User: An exposed phenylalanine sits on a loop of this transposase, near arginine-rich strands and a helix. I have an 88-residue minibinder for that surface.

Target, possibly a single domain of the protein: MTIRSRRETITFKHPVRIRGIERQLPAGGYEVVTDEEMIEGLSFASWRRIATMITVPSEGVHGATELLSIGSVDLADAQAADAQIANASAVP

Starting binder: SAAELAEHIRFVRQAEVIYRQVEENGEKKEDAPPIASPEKARREVLAVFLSLNPELFLDLARSLAYQNLEAARELLEEMRRIVEKRKQ

In silico complex, binder last:
């Protein structure tokens, strides 16, 4: 069984909402931690994300952060929405 | 169906973001051997796109783009063509 953990910074160019997080997140970089399992039986190397967590500012304590579990699809939706804001701006 | 079309449109938008990020960051995010058959890899990812499996699609599309951006771009164009055809 092959499992790995990765840490990445995901940057949003605009304020964004991610399903499962009650408030809108300001534009900026957010640390995302994923646990991944290798997918077998394909013609190329691939990794399935089995856990996704994002570090966000806490609403209850200034300066505090929370590590929240989110869906990988919900994160992808938020990234797509962020990109679509730029596309919408390009239509006068 | 309309629900299936909406899901495929969503997948295309997600892939567009992934491929733009890989273009900006470069192809060297995965430490993996070169893809021996980019056409076979594209067909494998396309099959998952057609089956409406969102988590698997995202993971495969991301992996493909990091290893062979040209193949990923060709897949994106094929997915766009399928969506446009279904809108008609």
């Amino acid at each position: 069984m092959t499992i790995r953990s990765r840490r990445e910074t995901i940057t949003f160019k605009h304020p964004v909402r991610i399903r499962g997080i009650e408030r809108q997140l300001p534009a900026g970089g957010y640390e995302v931690v994923t646990d991944e399992e290798m997918i077998e039986g394909l013609s190329f190397a691939s990794w399935r994300r089995i856990a996704t967590m994002i570090t966000v500012p806490s609403e209850g304590v200034h300066g505090a952060t929370e590590l929240l579990s989110i869906g990988s699809v919900d994160l992808a939706d938020a990234q797509a929405a962020d990109a679509q804001i730029a596309n919408a701006s390009a239509v006068p | 169906s309309a629900a299936e079309l909406a899901e495929h449109i969503r997948f295309v938008r997600q892939a567009e973001v992934i491929y733009r990020q890989v273009e900006e960051n470069g192809e060297k995010k995965e430490d993996a051997p070169p893809i021996a058959s980019p056409e076979k890899a594209r067909r494998e990812v396309l099959a998952v796109f057609l089956s409406l499996n969102p988590e698997l699609f995202l993971d495969l599309a991301r992996s493909l783009a990091y290893q062979n951006l040209e193949a990923a771009r060709e897949l994106l164009e094929e997915m766009r063509r399928i969506v446009e055809k279904r809108k008609q």

How are its variants compared?

Reply: All structures here are models, and all binding effects are computed from them rather than measured. Each trial makes one or more substitutions in the baseline, the best binder so far, and is judged against it.

User: Verdict on L60Y?

Reply: Detrimental, by prediction. Leu60, in the binder's third helix, rests against target Leu42. Tyrosine keeps that contact and also reaches target Ile39 and Ser46, so the contacts alone don't explain the loss. Touching more of the target need not mean fitting it better, and Leu60 stays.

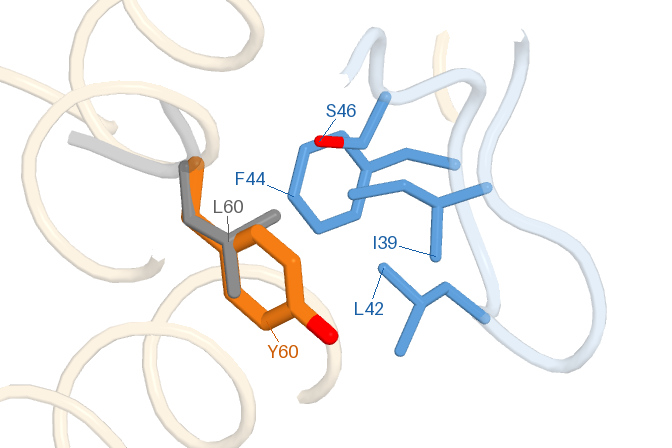
L60Y, with the old side chain in gray, the new one in orange, and target Ile39, Leu42, Phe44 and Ser46 in blue. Here and below, any dashes link polar atoms that lie close in one sampled model; the text follows the consensus of the predictions, so the two can differ.

User: Is R20G+D59Y a neutral change as far as binding goes?

Reply: No, it's predicted to be highly detrimental. In the baseline, third-helix Asp59 lies against target Arg48 and engages target Arg49 through a salt bridge and a hydrogen bond to its backbone. First-helix Arg20 only grazes target Ala83. The variant has no reliable modelled placement. Tyrosine removes a complementary charge and glycine may loosen a helix, but their effects can't be separated.

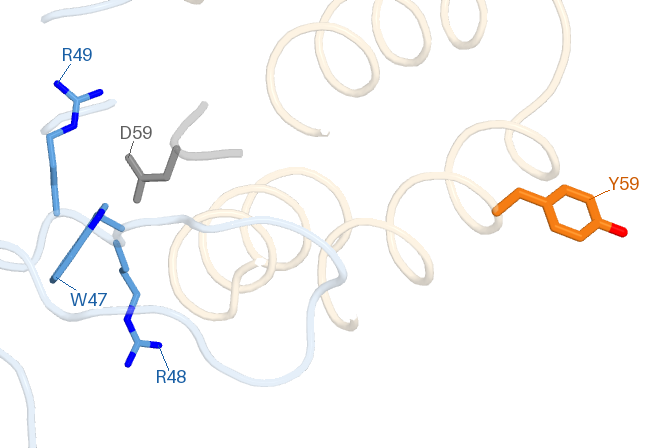
D59Y overlaid on the baseline pose, beside target Trp47, Arg48 and Arg49.

User: Would the V17A variant be predicted to bind less well than the baseline?

Reply: Yes, much weaker binding is predicted. Val17, in the binder's first helix, nestles against Gln79 and Ala80 of the target helix. With alanine, the binder's position becomes uncertain. A lone methyl group is probably too small to fill the space between the helices.

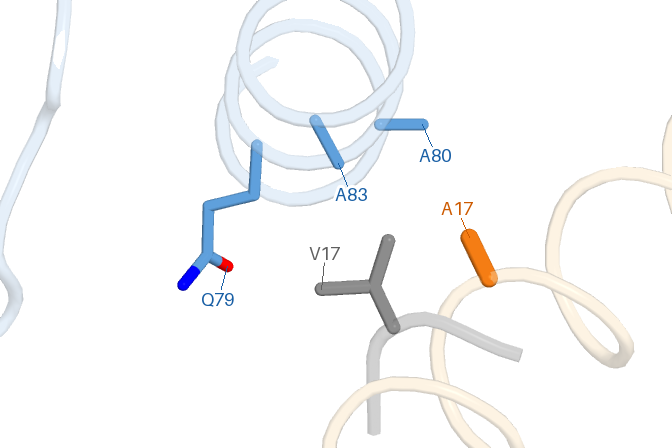
V17A with target Gln79, Ala80 and Ala83.

User: True or false: the L64F variant is predicted to outperform the baseline in binding the target.

Reply: False, it's predicted to underperform badly. Leu64 in the third helix meets the target's exposed Phe44, as do binder Ile35, Ala41 and Val45. No dependable complex emerges for the variant. Phenylalanine is also hydrophobic, but its larger, rigid ring may crowd the space that the target's ring occupies.

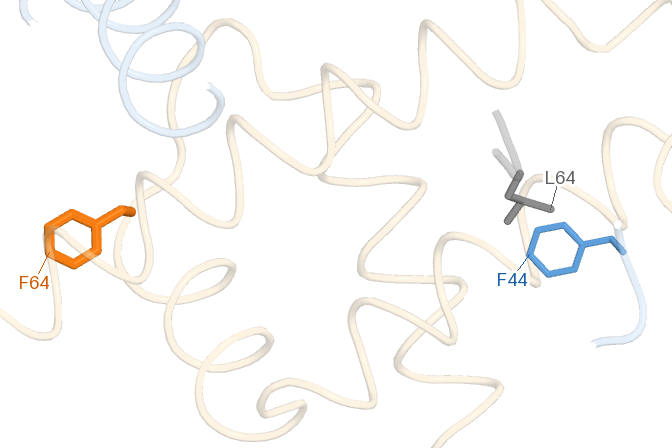
L64F superimposed on the baseline pose, next to target Phe44.

User: Assume K40Y is introduced. Is binding predicted to drop?

Reply: Yes, it's predicted to drop sharply. Lys40, in the binder's second helix, leans on Ser43 of the target loop, whereas the tyrosine variant can't be placed with confidence. A flexible, charged chain may suit this polar spot better than a ring, though that contact hardly accounts for so large a loss.

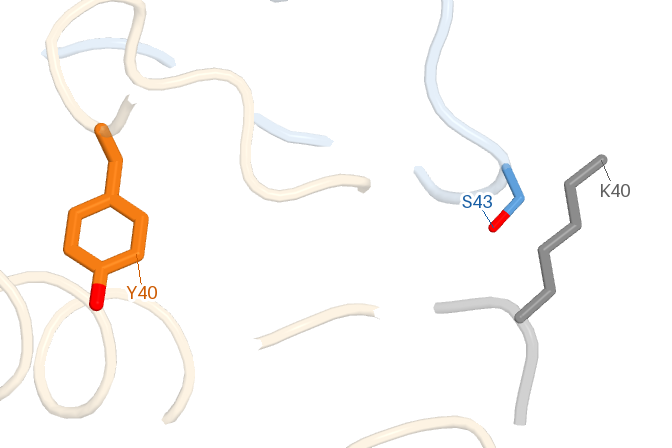
K40Y laid onto the baseline pose, near target Ser43.

User: What's the verdict on R10W?

Reply: Strongly detrimental in the prediction, so the starting design remains the baseline. Arg10 in the first helix forms a salt bridge with target Asp77. Tryptophan can't supply that charge, and the variant finds no convincing pose. The lost pairing, the added bulk or both could be responsible.

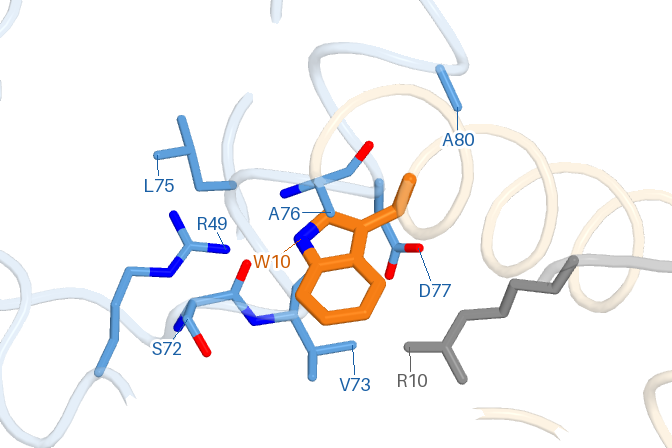
R10W overlaid on the baseline pose, with target residues including Val73, Ala76 and Asp77.

User: Is R20E+K29E neutral for binding?

Reply: No, it's predicted to be beneficial, and the pair enters the baseline. Binder loop residue Lys29 only brushes target Arg6, while Glu29 forms salt bridges with target Arg4 and Arg6 and a hydrogen bond to target Trp47. Binder position 20 gives up its faint touch on target Ala83.

There is a trade: binder Glu30 loses its bridges to those same arginines, and binder Asp59 loses its bridge to target Arg49. An acid facing the basic strands plausibly helps, but neither substitution is tested alone.

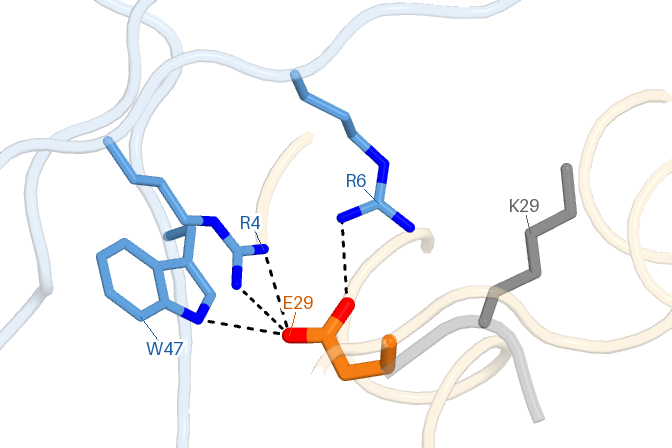
K29E with target Arg4, Arg6 and Trp47.

User: Would weaker binding be predicted for Y66R?

Reply: No, better binding is predicted, and Arg66 is carried forward. Tyr66 in the third helix lies against target Arg6 and hydrogen-bonds to target Glu8. Arginine keeps the Arg6 contact and forms salt bridges with target Glu8 and Glu36, while binder Gln21 gains a hydrogen bond to that Glu8. Pairing with the acids apparently outweighs sitting near the like charges of target Arg4, Arg6 and Arg49.

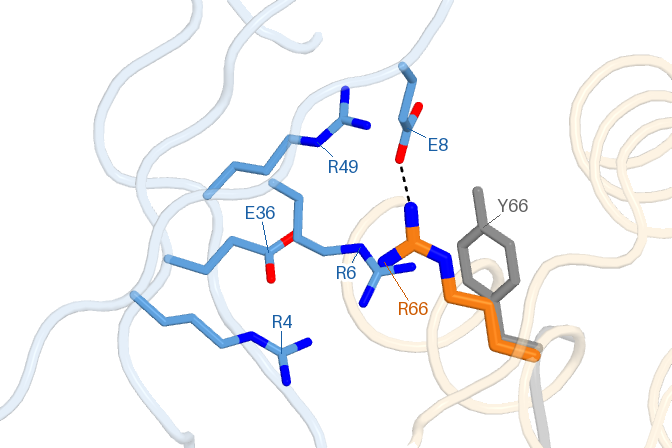
Y66R among target Arg4, Arg6, Glu8, Glu36 and Arg49.

User: True or false: N68D is predicted to bind better than this baseline.

Reply: False, its predicted binding is far worse. Asn68 sits in a binder loop with no consistent target contact, yet the aspartate variant has no trustworthy pose. The contacts offer no explanation, though an effect on the binder's own shape is possible.

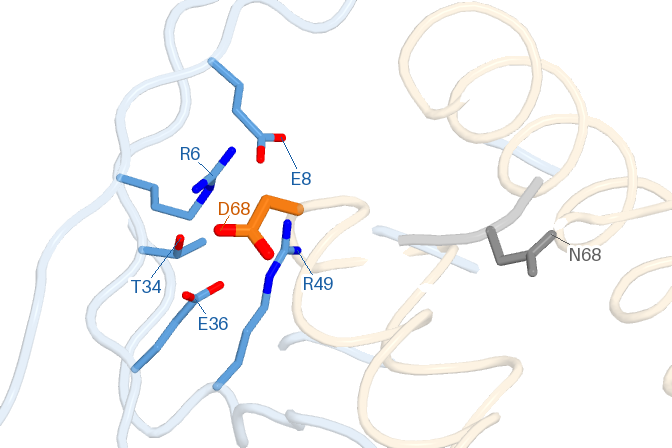
N68D superimposed on the baseline pose, with target Arg6, Glu8, Thr34, Glu36 and Arg49.

User: Suppose R13L is introduced. Is binding predicted to fall?

Reply: Yes, it's predicted to fall steeply. Arg13, in the binder's first helix, lies along target Gln84, and with leucine the docking is uncertain. A long side chain with a polar tip presumably suits that neighbour better than a shorter, purely hydrophobic one.

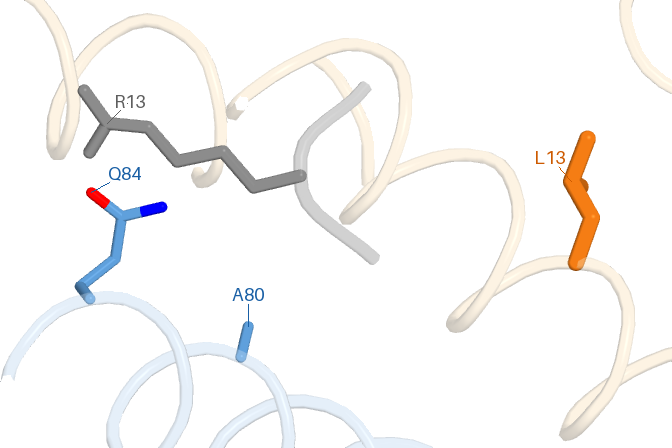
R13L laid onto the baseline pose, beside target Ala80 and Gln84.

User: Verdict on I35V+Q67Y?

Reply: Predicted to be detrimental, so neither is kept. Binder loop residue Ile35 touches target Phe44, but the shorter valine makes no lasting contact. Third-helix Gln67 meets target Ala45 and hydrogen-bonds to its backbone, and tyrosine exchanges that for contact with target Phe44. A backbone hydrogen bond from binder Lys28 to target Arg6 also disappears. The new aromatic contact seems not to repay these losses, though either substitution could be the cause.

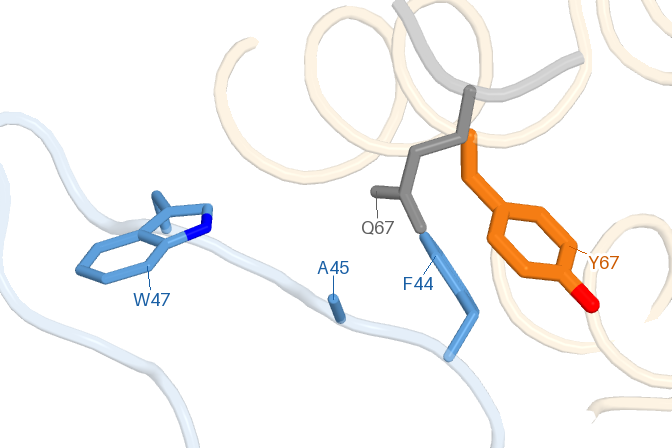
Q67Y with target Phe44, Ala45 and Trp47.

User: Is Q14W a neutral change for binding?

Reply: No, it's computed to be beneficial, and it joins the baseline. Gln14 in the first helix touches target Ala76 and hydrogen-bonds to target Asp77. Tryptophan still makes a hydrogen bond there while spreading across target Val73, Ala76 and Asp77, although binder Glu55 loses contact with that valine. The indole probably works because it covers a nonpolar patch and retains a hydrogen-bond donor.

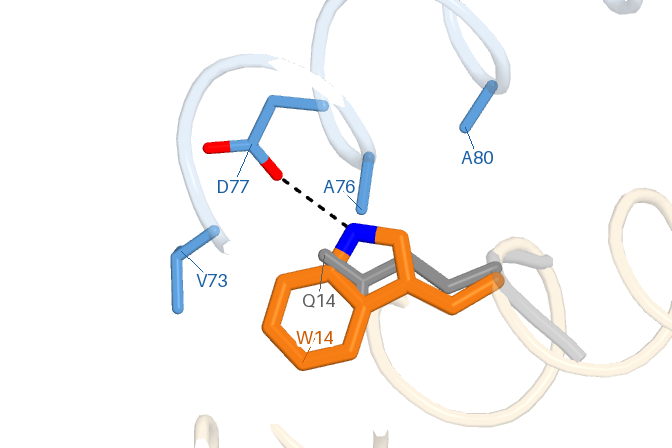
Q14W with target Val73, Ala76, Asp77 and Ala80.

User: Would W14P+R62D be expected to bind less well than the baseline?

Reply: Yes, far weaker binding is expected. The pair takes binder Trp14 off the target helix and replaces third-helix Arg62, which rests against target Arg49 despite their like charges. No credible pose results. Proline may disrupt the first helix as well as forfeiting the indole's contacts, but the aspartate's share is unknown.

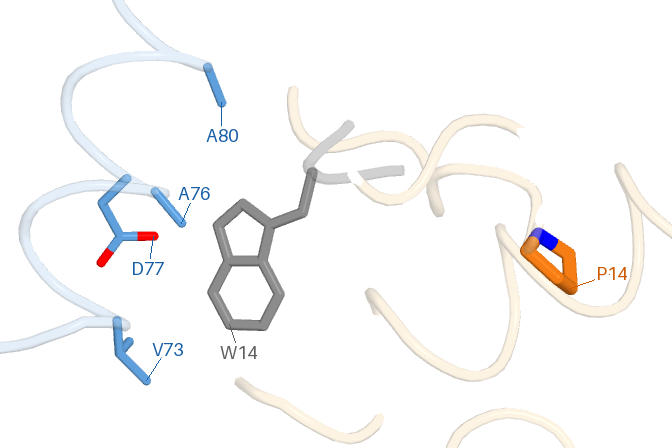
W14P overlaid on the baseline pose, facing target Val73, Ala76, Asp77 and Ala80.

User: True or false: R66P would outperform the baseline.

Reply: False, it's predicted to underperform by a wide margin. Binder Arg66 bridges to target Glu8 and Glu36, and the proline variant has no well-defined placement. Proline lacks both the charge and a backbone NH, so it likely sacrifices those bridges and distorts the third helix.

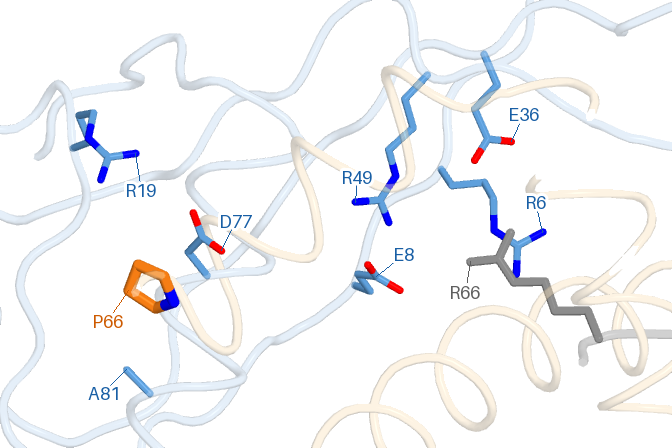
R66P superimposed on the baseline pose, with target residues including Arg6, Glu8, Glu36 and Arg49.

User: Assume A32Y+Q67M is introduced. Is binding predicted to drop?

Reply: Yes, a large drop is predicted. Binder loop residue Ala32 just skims target Ala45, whose backbone hydrogen-bonds with binder Gln67. The variant's arrangement on the target is unresolved. Methionine can't reproduce that bond, and tyrosine may crowd the loop. Both trials replacing Gln67 fare worse, which suggests that it matters, but neither isolates it.

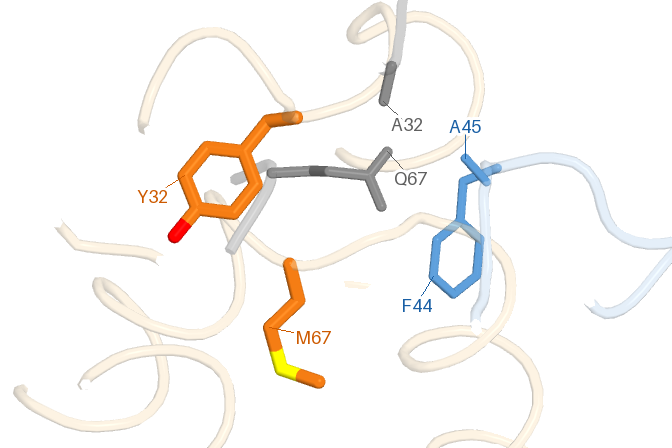
Q67M and A32Y laid onto the baseline pose, near target Phe44 and Ala45.

User: Verdict on D59H?

Reply: Strongly detrimental, by prediction. In this baseline, binder Asp59 touches target Trp47 and Arg48 and hydrogen-bonds to the backbone of target Arg49. Histidine retains all that and adds packing against Arg49, while binder Glu55 regains target Val73. The contacts therefore don't explain the loss. Negative charge near the target's arginines may matter even without a salt bridge, which would also fit the trial containing D59Y.

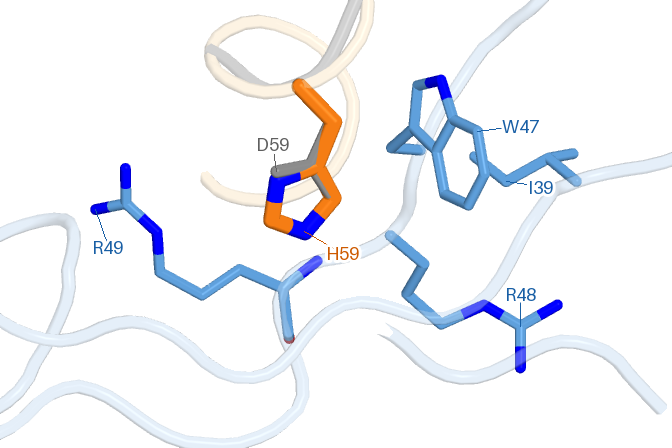
D59H with target Ile39, Trp47, Arg48 and Arg49.

User: Which design ranks highest overall?

Reply: The one carrying Q14W+R20E+K29E+Y66R. It has a confidently modelled interface and is predicted to bind far better than the start.

Its sequence: SAAELAEHIRFVRWAEVIYEQVEENGEKEEDAPPIASPEKARREVLAVFLSLNPELFLDLARSLARQNLEAARELLEEMRRIVEKRKQ

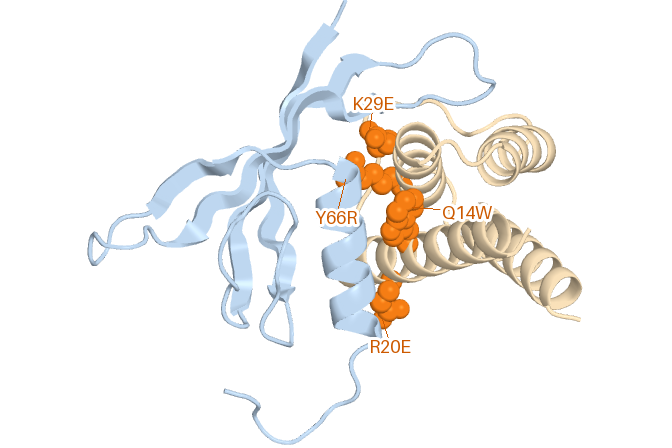
The whole final complex, with the target in pale blue, the binder in pale orange and the side chains that differ from the start as orange spheres.

User: What does this target want from a binder?

Reply: Around target Phe44 and Leu42, the predictions favor an aliphatic cradle made of binder Ile35, Ala41, Val45, Leu60 and Leu64. At its polar rim, binder Lys40 and Glu44 meet target Ser43, and binder Gln67 bonds to the backbone of target Ala45.

Along the target helix, they favor a positive charge at binder position 10 for target Asp77, a broad ring with a hydrogen-bond donor at 14, valine's bulk at 17 and a long polar side chain at 13. Across the strands, they favor locally matched charges: binder Asp59 and Glu29 (tested only alongside Glu20) near the target's arginines, and binder Arg66 reaching target Glu8 and Glu36.

They disfavor aromatic replacements at binder positions 10, 40, 59, 60 and 64, a smaller residue at 17, leucine at 13, aspartate at 68 and proline in the contacting helices. Added bulk is favored where it appears to fit the surface and preserve the polar pairing, as tryptophan does at binder position 14.